Scientist: The target is a bacterial DUF6966 domain-containing protein.

Target sequence: MLGRVKRRLGRLRRAISEHRVLLLDYEEDRWVLWCDRCLTALDREAPDAPALVLAAFGGMGSINDLELSLRRGLRSAIEIAMQSSERSDQETAANQRLVELKAVVYDQARALQAIWPFES

Starting minibinder: GPLSREEVRERLYSAVDELARERGEEEARKLYEAADIAVEVYMMLQFLRRRIALGAELIREMPEEKRRRVIEALAEYVGRKLREILDFARAAA

A model of the two together, with the target as the first chain:
Amino acid sequence: MLGRVKRRLGRLRRAISEHRVLLLDYEEDRWVLWCDRCLTALDREAPDAPALVLAAFGGMGSINDLELSLRRGLRSAIEIAMQSSERSDQETAANQRLVELKAVVYDQARALQAIWPFES
Amino acid sequence: GPLSREEVRERLYSAVDELARERGEEEARKLYEAADIAVEVYMMLQFLRRRIALGAELIREMPEEKRRRVIEALAEYVGRKLREILDFARAAA
């Protein structure tokens, strides 16, 4: 039975989907596209999908180095031009959420990689 | 309207599938890689297009005295984002 694989696939897919929403809000377009590549591989149930996900972790410039900022986006450009202030609490919460999502993505990808060859 | 990522990928992959039938494995792999780069550039341009449209709507709703500054800021933002897309395409190629 593929129950454990299917459950982990579901968890991983949901975590990457939530990750994508957050990254898109902060205009991290390269990472949004990475999410799309991962989701496509997961939707196809490709056995190498966990490795594709894990490739984003580790090393300089990896997802572990990513910090979300509103300063580079459309909102900041408009707010500066209108002389508005913005609160750093949004950025703090977003980065806390990013850490949570990264942990779930990593854990589920590692678990899938370990069991997929034996239960698929 | 604009195509989804999967719709663009399917169309490009279908064309590459036809070419790849008569190619070696290395040449086929390069064709699929080029298609993937094109898909990603297409999606990045669609993200930018949506943000420009949003910016234009916000500008229409602004007091006239602020519109010039915001239009200039939008233009600078668009230039920066286009450079990011170009840098991606060049590094990927």

Colleague: All structures and changes in binding here are predictions, not measurements.

Scientist: Is there any binding benefit from F47Y/R51M/F88Y?

Colleague: None; it's a large predicted liability, with no reliable pose. In the starting design, our template, Phe47 rests against the target's Asp29, Val32 and Leu33, Arg51 forms salt bridges with its Glu27 and Asp29, and Phe88 meets its Arg30. Methionine can't pair with those acids, though the added hydroxyls may also hurt.

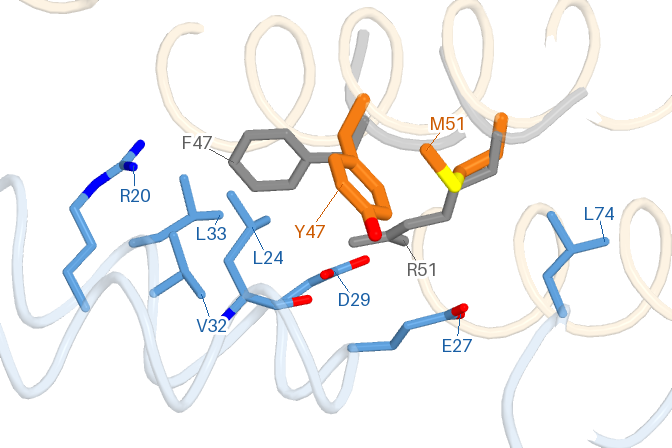
F47Y and R51M near the target's Glu27, Asp29 and Val32, with old side chains gray, new ones orange and target residues blue. The close-ups each come from a single predicted structure, whose polar contacts are dashed; the text goes by what most predictions agree on, which may be fewer bonds.

Scientist: Would the R51V mutant be a stronger or a weaker candidate?

Colleague: Far weaker, it seems. This mutation alone leaves no dependable pose. Valine is short and uncharged, so the likely cause is losing the salt bridges to the target's Glu27 and Asp29.

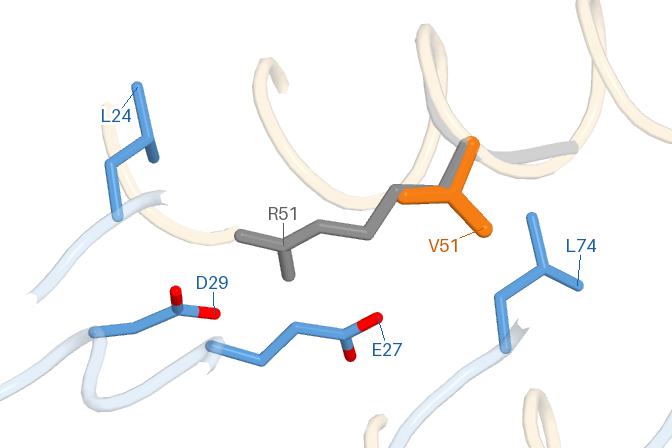
R51V beside the target's Glu27 and Asp29.

Scientist: Does F47N/R51E/A73F bind more tightly than the template?

Colleague: No; predicted binding is much weaker, and placement is uncertain. Asn47 gives up the aromatic ring, Glu51 would face the target's acids with a like charge, and Phe73 adds bulk where alanine fits against the target's Ala77. Any of these could contribute.

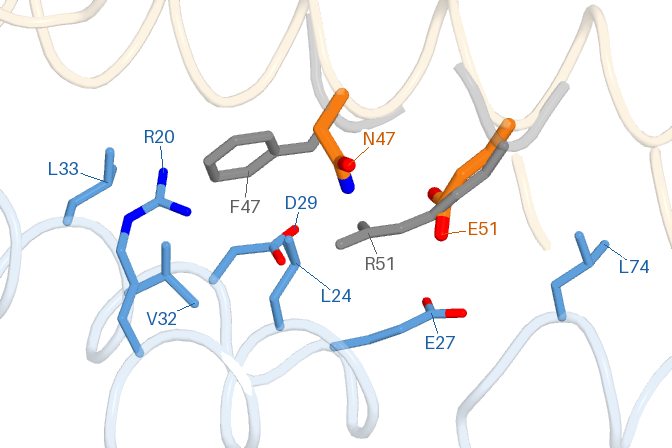
R51E and F47N near the target's Glu27, Asp29 and Val32.

Scientist: Does binding survive Y13R/M44L intact?

Colleague: Yes, and it's predicted to improve, so this becomes the template. Met44, in the binder's second helix, only grazes the target's Leu33, whereas Leu44 packs against Asp29, Arg30 and Leu33. Neither residue at position 13 makes a lasting contact. The branched leucine is the plausible contributor, but it isn't tested alone.

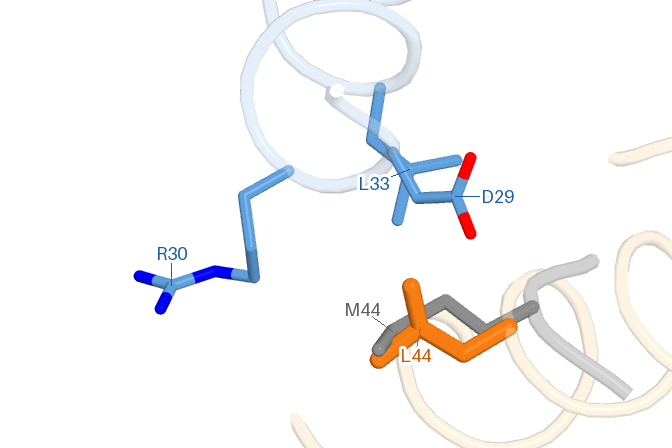
M44L with the target's Asp29, Arg30 and Leu33.

Scientist: Does E40R/F47W/Y77R weaken or strengthen the association?

Colleague: It weakens it sharply in the prediction, with no settled pose. The binder's Glu40 pairs with the target's Arg37, which arginine would repel. Its Tyr77 hydrogen-bonds to the target's Glu27 and lies against Gly73 and Leu74, a fit arginine may not reproduce. Tryptophan could also crowd Phe47's site.

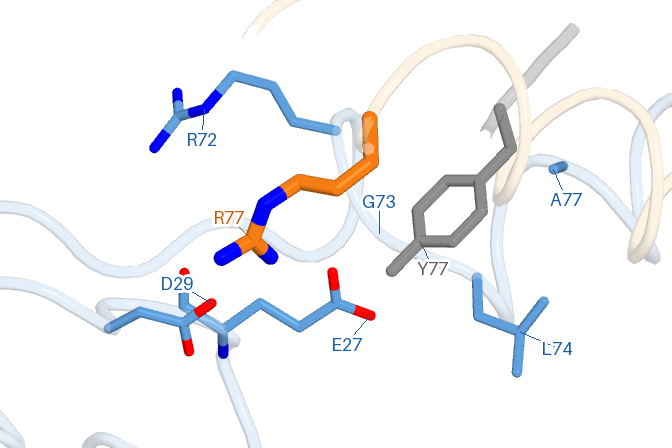
Y77R near the target's Glu27, Gly73 and Leu74.

Scientist: Any benefit from F47D/A73Y/Y77N?

Colleague: None; the model makes it a major liability and can't place it reliably. The binder loses its rings at 47 and 77, and Asp47 would bring a negative charge beside the target's Asp29. Tyr73 may be too large where alanine skims the target's Ala77 and Ala81.

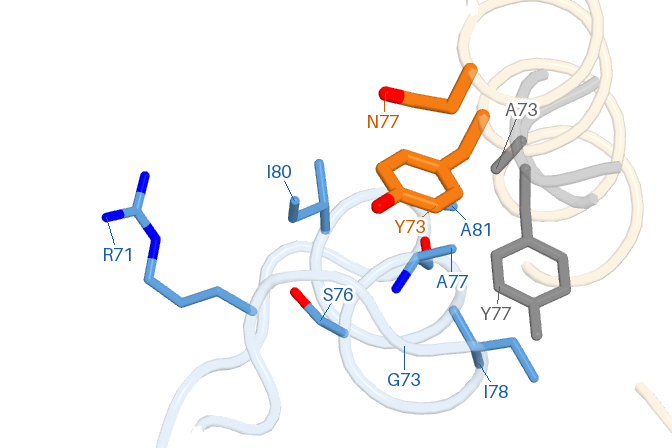
Y77N and A73Y near the target's Gly73, Ala77 and Ala81.

Scientist: Would L58I/V70A be a stronger or a weaker candidate?

Colleague: Stronger, by prediction, and it's the new template. Leu58 just brushes the target's Ile78, while Ile58 packs against Ile78 and Ile80. Ala70 keeps only Val70's light touch on Ile78. The binder's Ala73 and Leu74 also settle onto Ile78, though its Lys66 leaves the target's Met82. Together the mutations seem to improve the hydrophobic fit.

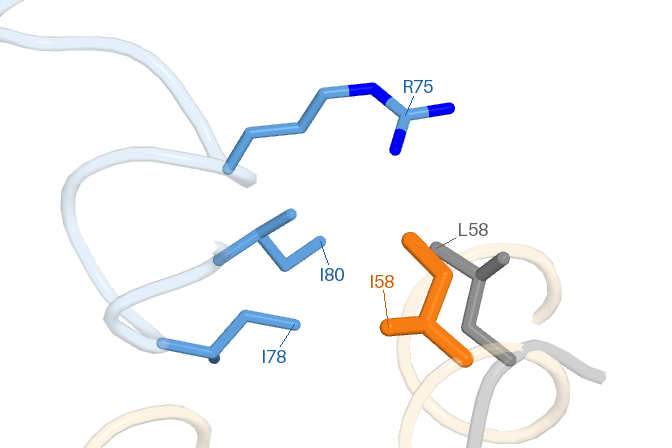
L58I with the target's Arg75, Ile78 and Ile80.

Scientist: Does I71K bind more tightly than the template?

Colleague: No, computed binding is essentially unchanged, and the template stays. Neither side chain at this third-helix position steadily contacts the target, which probably explains why a charge is tolerated.

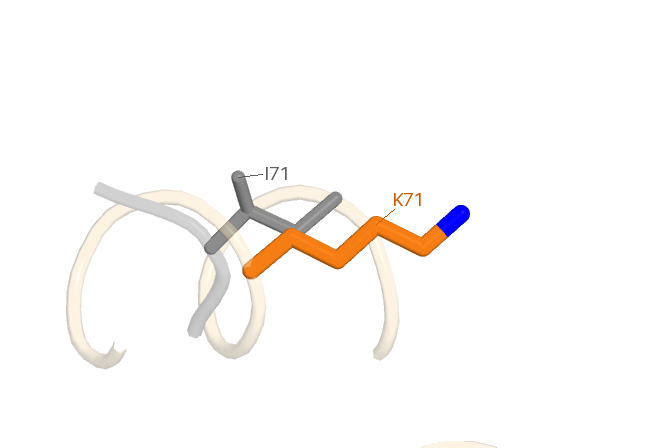
I71K, with no target residue close enough to show.

Scientist: Does binding survive R50A intact?

Colleague: No, it's predicted to weaken greatly. The contacts don't explain this: Arg50 has no steady target partner, and Ala50 even gains packing on the target's Leu24. The arginine might support the binder's fold or provide useful charge near the target's acids.

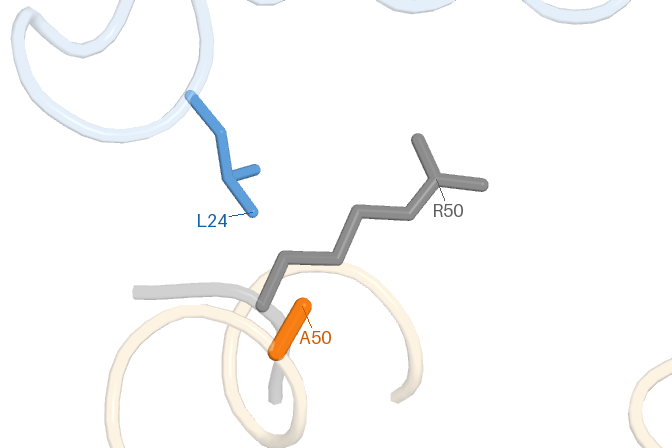
R50A beside the target's Leu24.

Scientist: Does E84N weaken or strengthen the association?

Colleague: It strengthens it in the model, and we carry it forward. Neither Glu84 nor Asn84 holds a target contact, so the effect looks indirect, perhaps through removing a negative charge. Elsewhere, the binder's Arg5 now packs on the target's Asp36 and hydrogen-bonds to its Thr40.

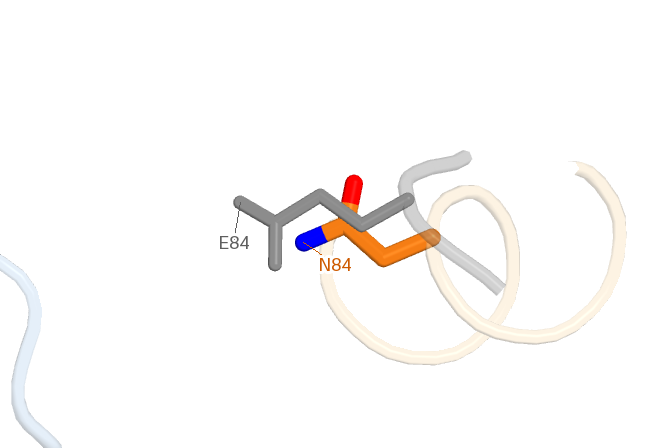
E84N, with no target residue close enough to show.

Scientist: Is there a binding benefit from L44Q/R69K?

Colleague: No, it's a severe predicted liability, without a trustworthy pose. Gln44 puts a polar amide where leucine packs on the target's Asp29 and Leu33. Lys69 keeps its charge but may not preserve Arg69's salt bridge to the target's Glu79. Their effects can't be separated.

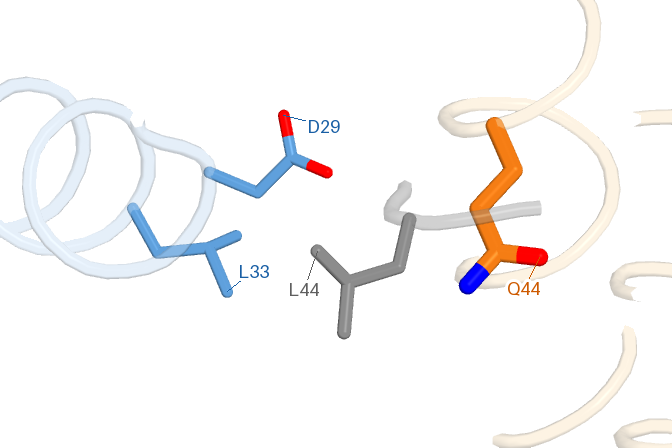
L44Q with the target's Asp29 and Leu33.

Scientist: Is M43W/A73P/K81N a stronger or a weaker candidate?

Colleague: Much weaker, it seems, with no convincing pose. Proline could disrupt the third helix where Ala73 meets the target's Ile78. Asn81 can't keep Lys81's salt bridge to the target's Glu27, and Trp43 adds bulk where methionine only grazes the target's Leu33.

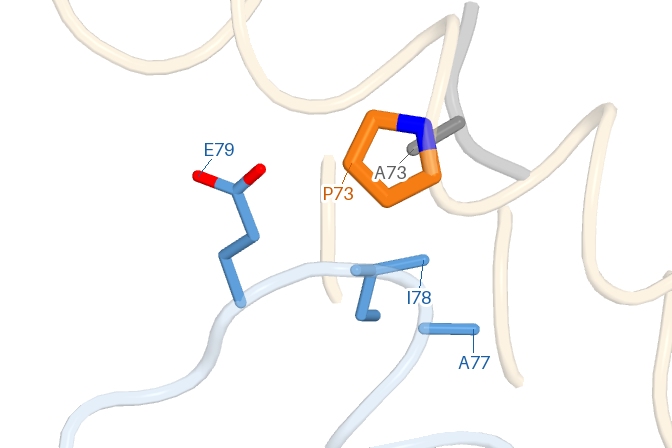
A73P near the target's Ala77 and Ile78.

Scientist: Does R51P/R69K bind more tightly than the template?

Colleague: No; binding is expected to be far weaker, and the pose is unresolved. Proline removes Arg51's contacts with the target's Glu27 and Asp29 and may kink the second helix. Since replacing Arg51 alone is already damaging, this says little about Lys69.

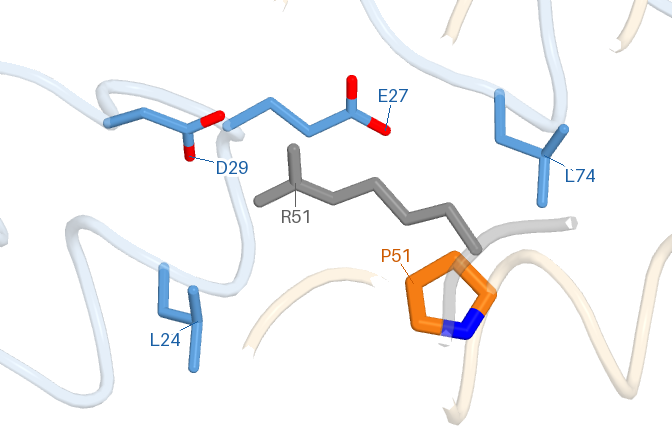
R51P beside the target's Glu27 and Asp29.

Scientist: Does binding survive G55W intact?

Colleague: No, it drops steeply in the prediction. Gly55 lies lightly against the target's Leu74 and Ile78. Tryptophan packs on both and on Arg75, but the binder's Arg5 and Glu6 lose their hydrogen bonds to the target's Thr40. The ring may act as a wedge, gaining local contact at the expense of the overall fit.

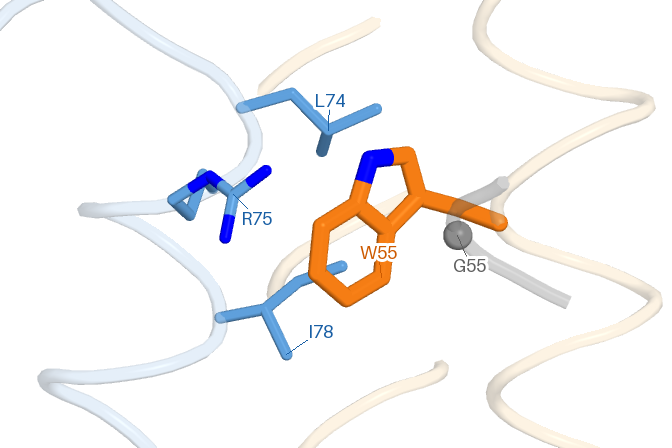
G55W with the target's Leu74, Arg75 and Ile78.

Scientist: Does R5K/Y77G weaken or strengthen the association?

Colleague: It greatly weakens the modelled association, and the binder shifts. Lys5 loses Arg5's hold on the target's Asp36 and Thr40. Gly77 gives up Tyr77's hydrogen bond to the target's Glu27 and its packing on Glu27, Leu74 and Ala77, leaving only a faint touch on Leu74. Glycine may also loosen the helix.

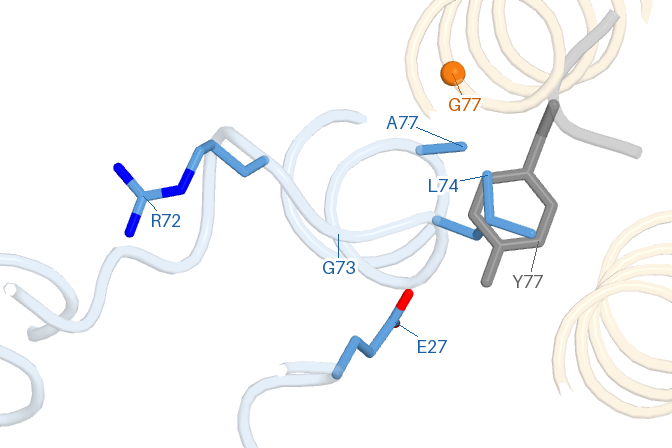
Y77G near the target's Glu27, Leu74 and Ala77.

Scientist: Any benefit from R9K/A73G/F88I?

Colleague: None; it's a predicted liability. Lys9 avoids Arg9's close approach to the target's like-charged Arg44. But Gly73 loses alanine's packing on the target's Ile78, and Ile88 reaches the target's Arg30 without Phe88's contact with Leu33. The lost packing may outweigh any relief from repulsion.

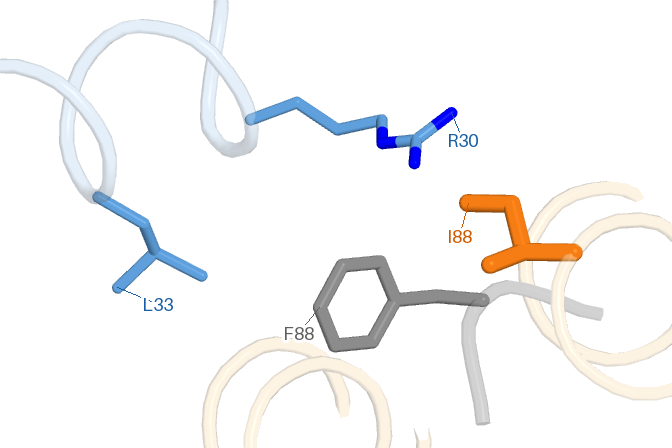
F88I with the target's Arg30 and Leu33.

Scientist: Would E6D/I71K/A73S be a stronger or a weaker candidate?

Colleague: Stronger, the prediction says, so it becomes the template. The contacts offer no clear reason. Asp6 only brushes the target's Thr40, to which Glu6 hydrogen-bonds, and Lys71 still has no steady partner. Ser73 is small enough to keep alanine's packing on the target's Ile78.

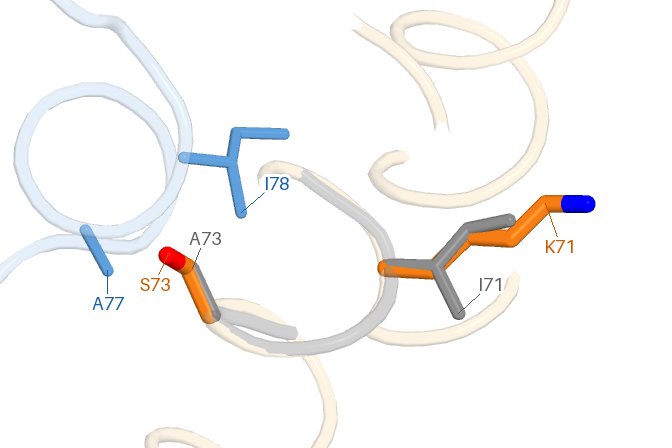
A73S and I71K, with the target's Ala77 and Ile78.

Scientist: Does R51E/I59M bind more tightly than the template?

Colleague: No; predicted binding is far weaker, with no reliable placement. Glu51 would trade salt bridges for repulsion from the target's Glu27 and Asp29. Ile59 only skims the target's Ile78, so the charge reversal is the likelier cause.

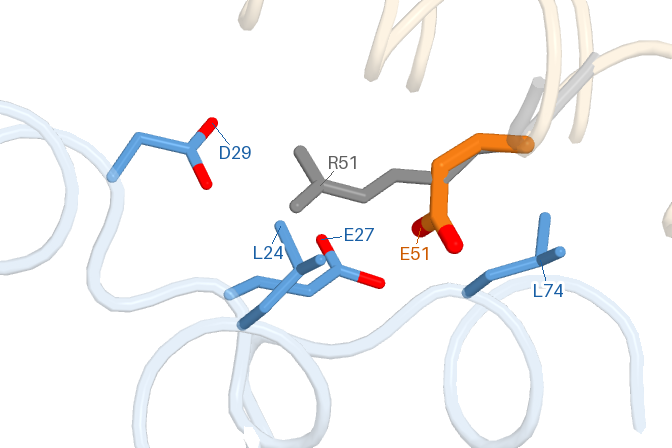
R51E beside the target's Glu27 and Asp29.

Scientist: Which design comes out best overall?

Colleague: The one carrying E6D/Y13R/M44L/L58I/V70A/I71K/A73S/E84N. It's predicted to bind far better than the start, with a confidently modelled interface.

Final sequence: GPLSRDEVRERLRSAVDELARERGEEEARKLYEAADIAVEVYMLLQFLRRRIALGAEIIREMPEEKRRRAKESLAEYVGRKLRNILDFARAAA

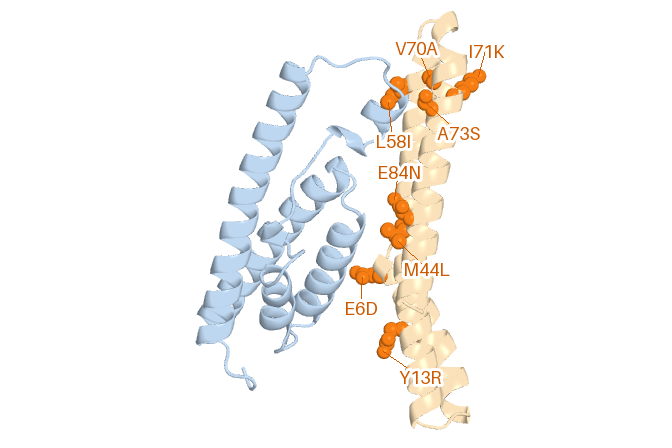
The final complex, with the target pale blue, the binder pale orange and the mutated side chains as orange spheres.

Scientist: So what does this target want from a binder?

Colleague: The predictions favor complementary charges around close hydrophobic packing. The target's Glu27 and Asp29 call for the binder's Arg51, with Lys81 and Tyr77 also engaging Glu27. The binder's Glu40 pairs with the target's Arg37, and its Arg5 meets the target's Asp36 and Thr40.

For packing, they favor Leu44, Phe47 and Phe88 against the target's surface from Leu24 to Leu33. The binder's Leu54 and Tyr77 cover the target's Leu74, while its Ile58, Leu74 and a small alanine or serine at 73 surround the target's Ile78. Much of this rests on combined mutations, so individual preferences are tentative.

The clearest things to avoid are replacing Arg51, trimming Arg50 to alanine and putting a bulky ring at 55. Helix-breaking substitutions and polar replacements for the packing residues also look risky. Positions without steady contacts can still matter, since the predictions favor asparagine over glutamate at 84.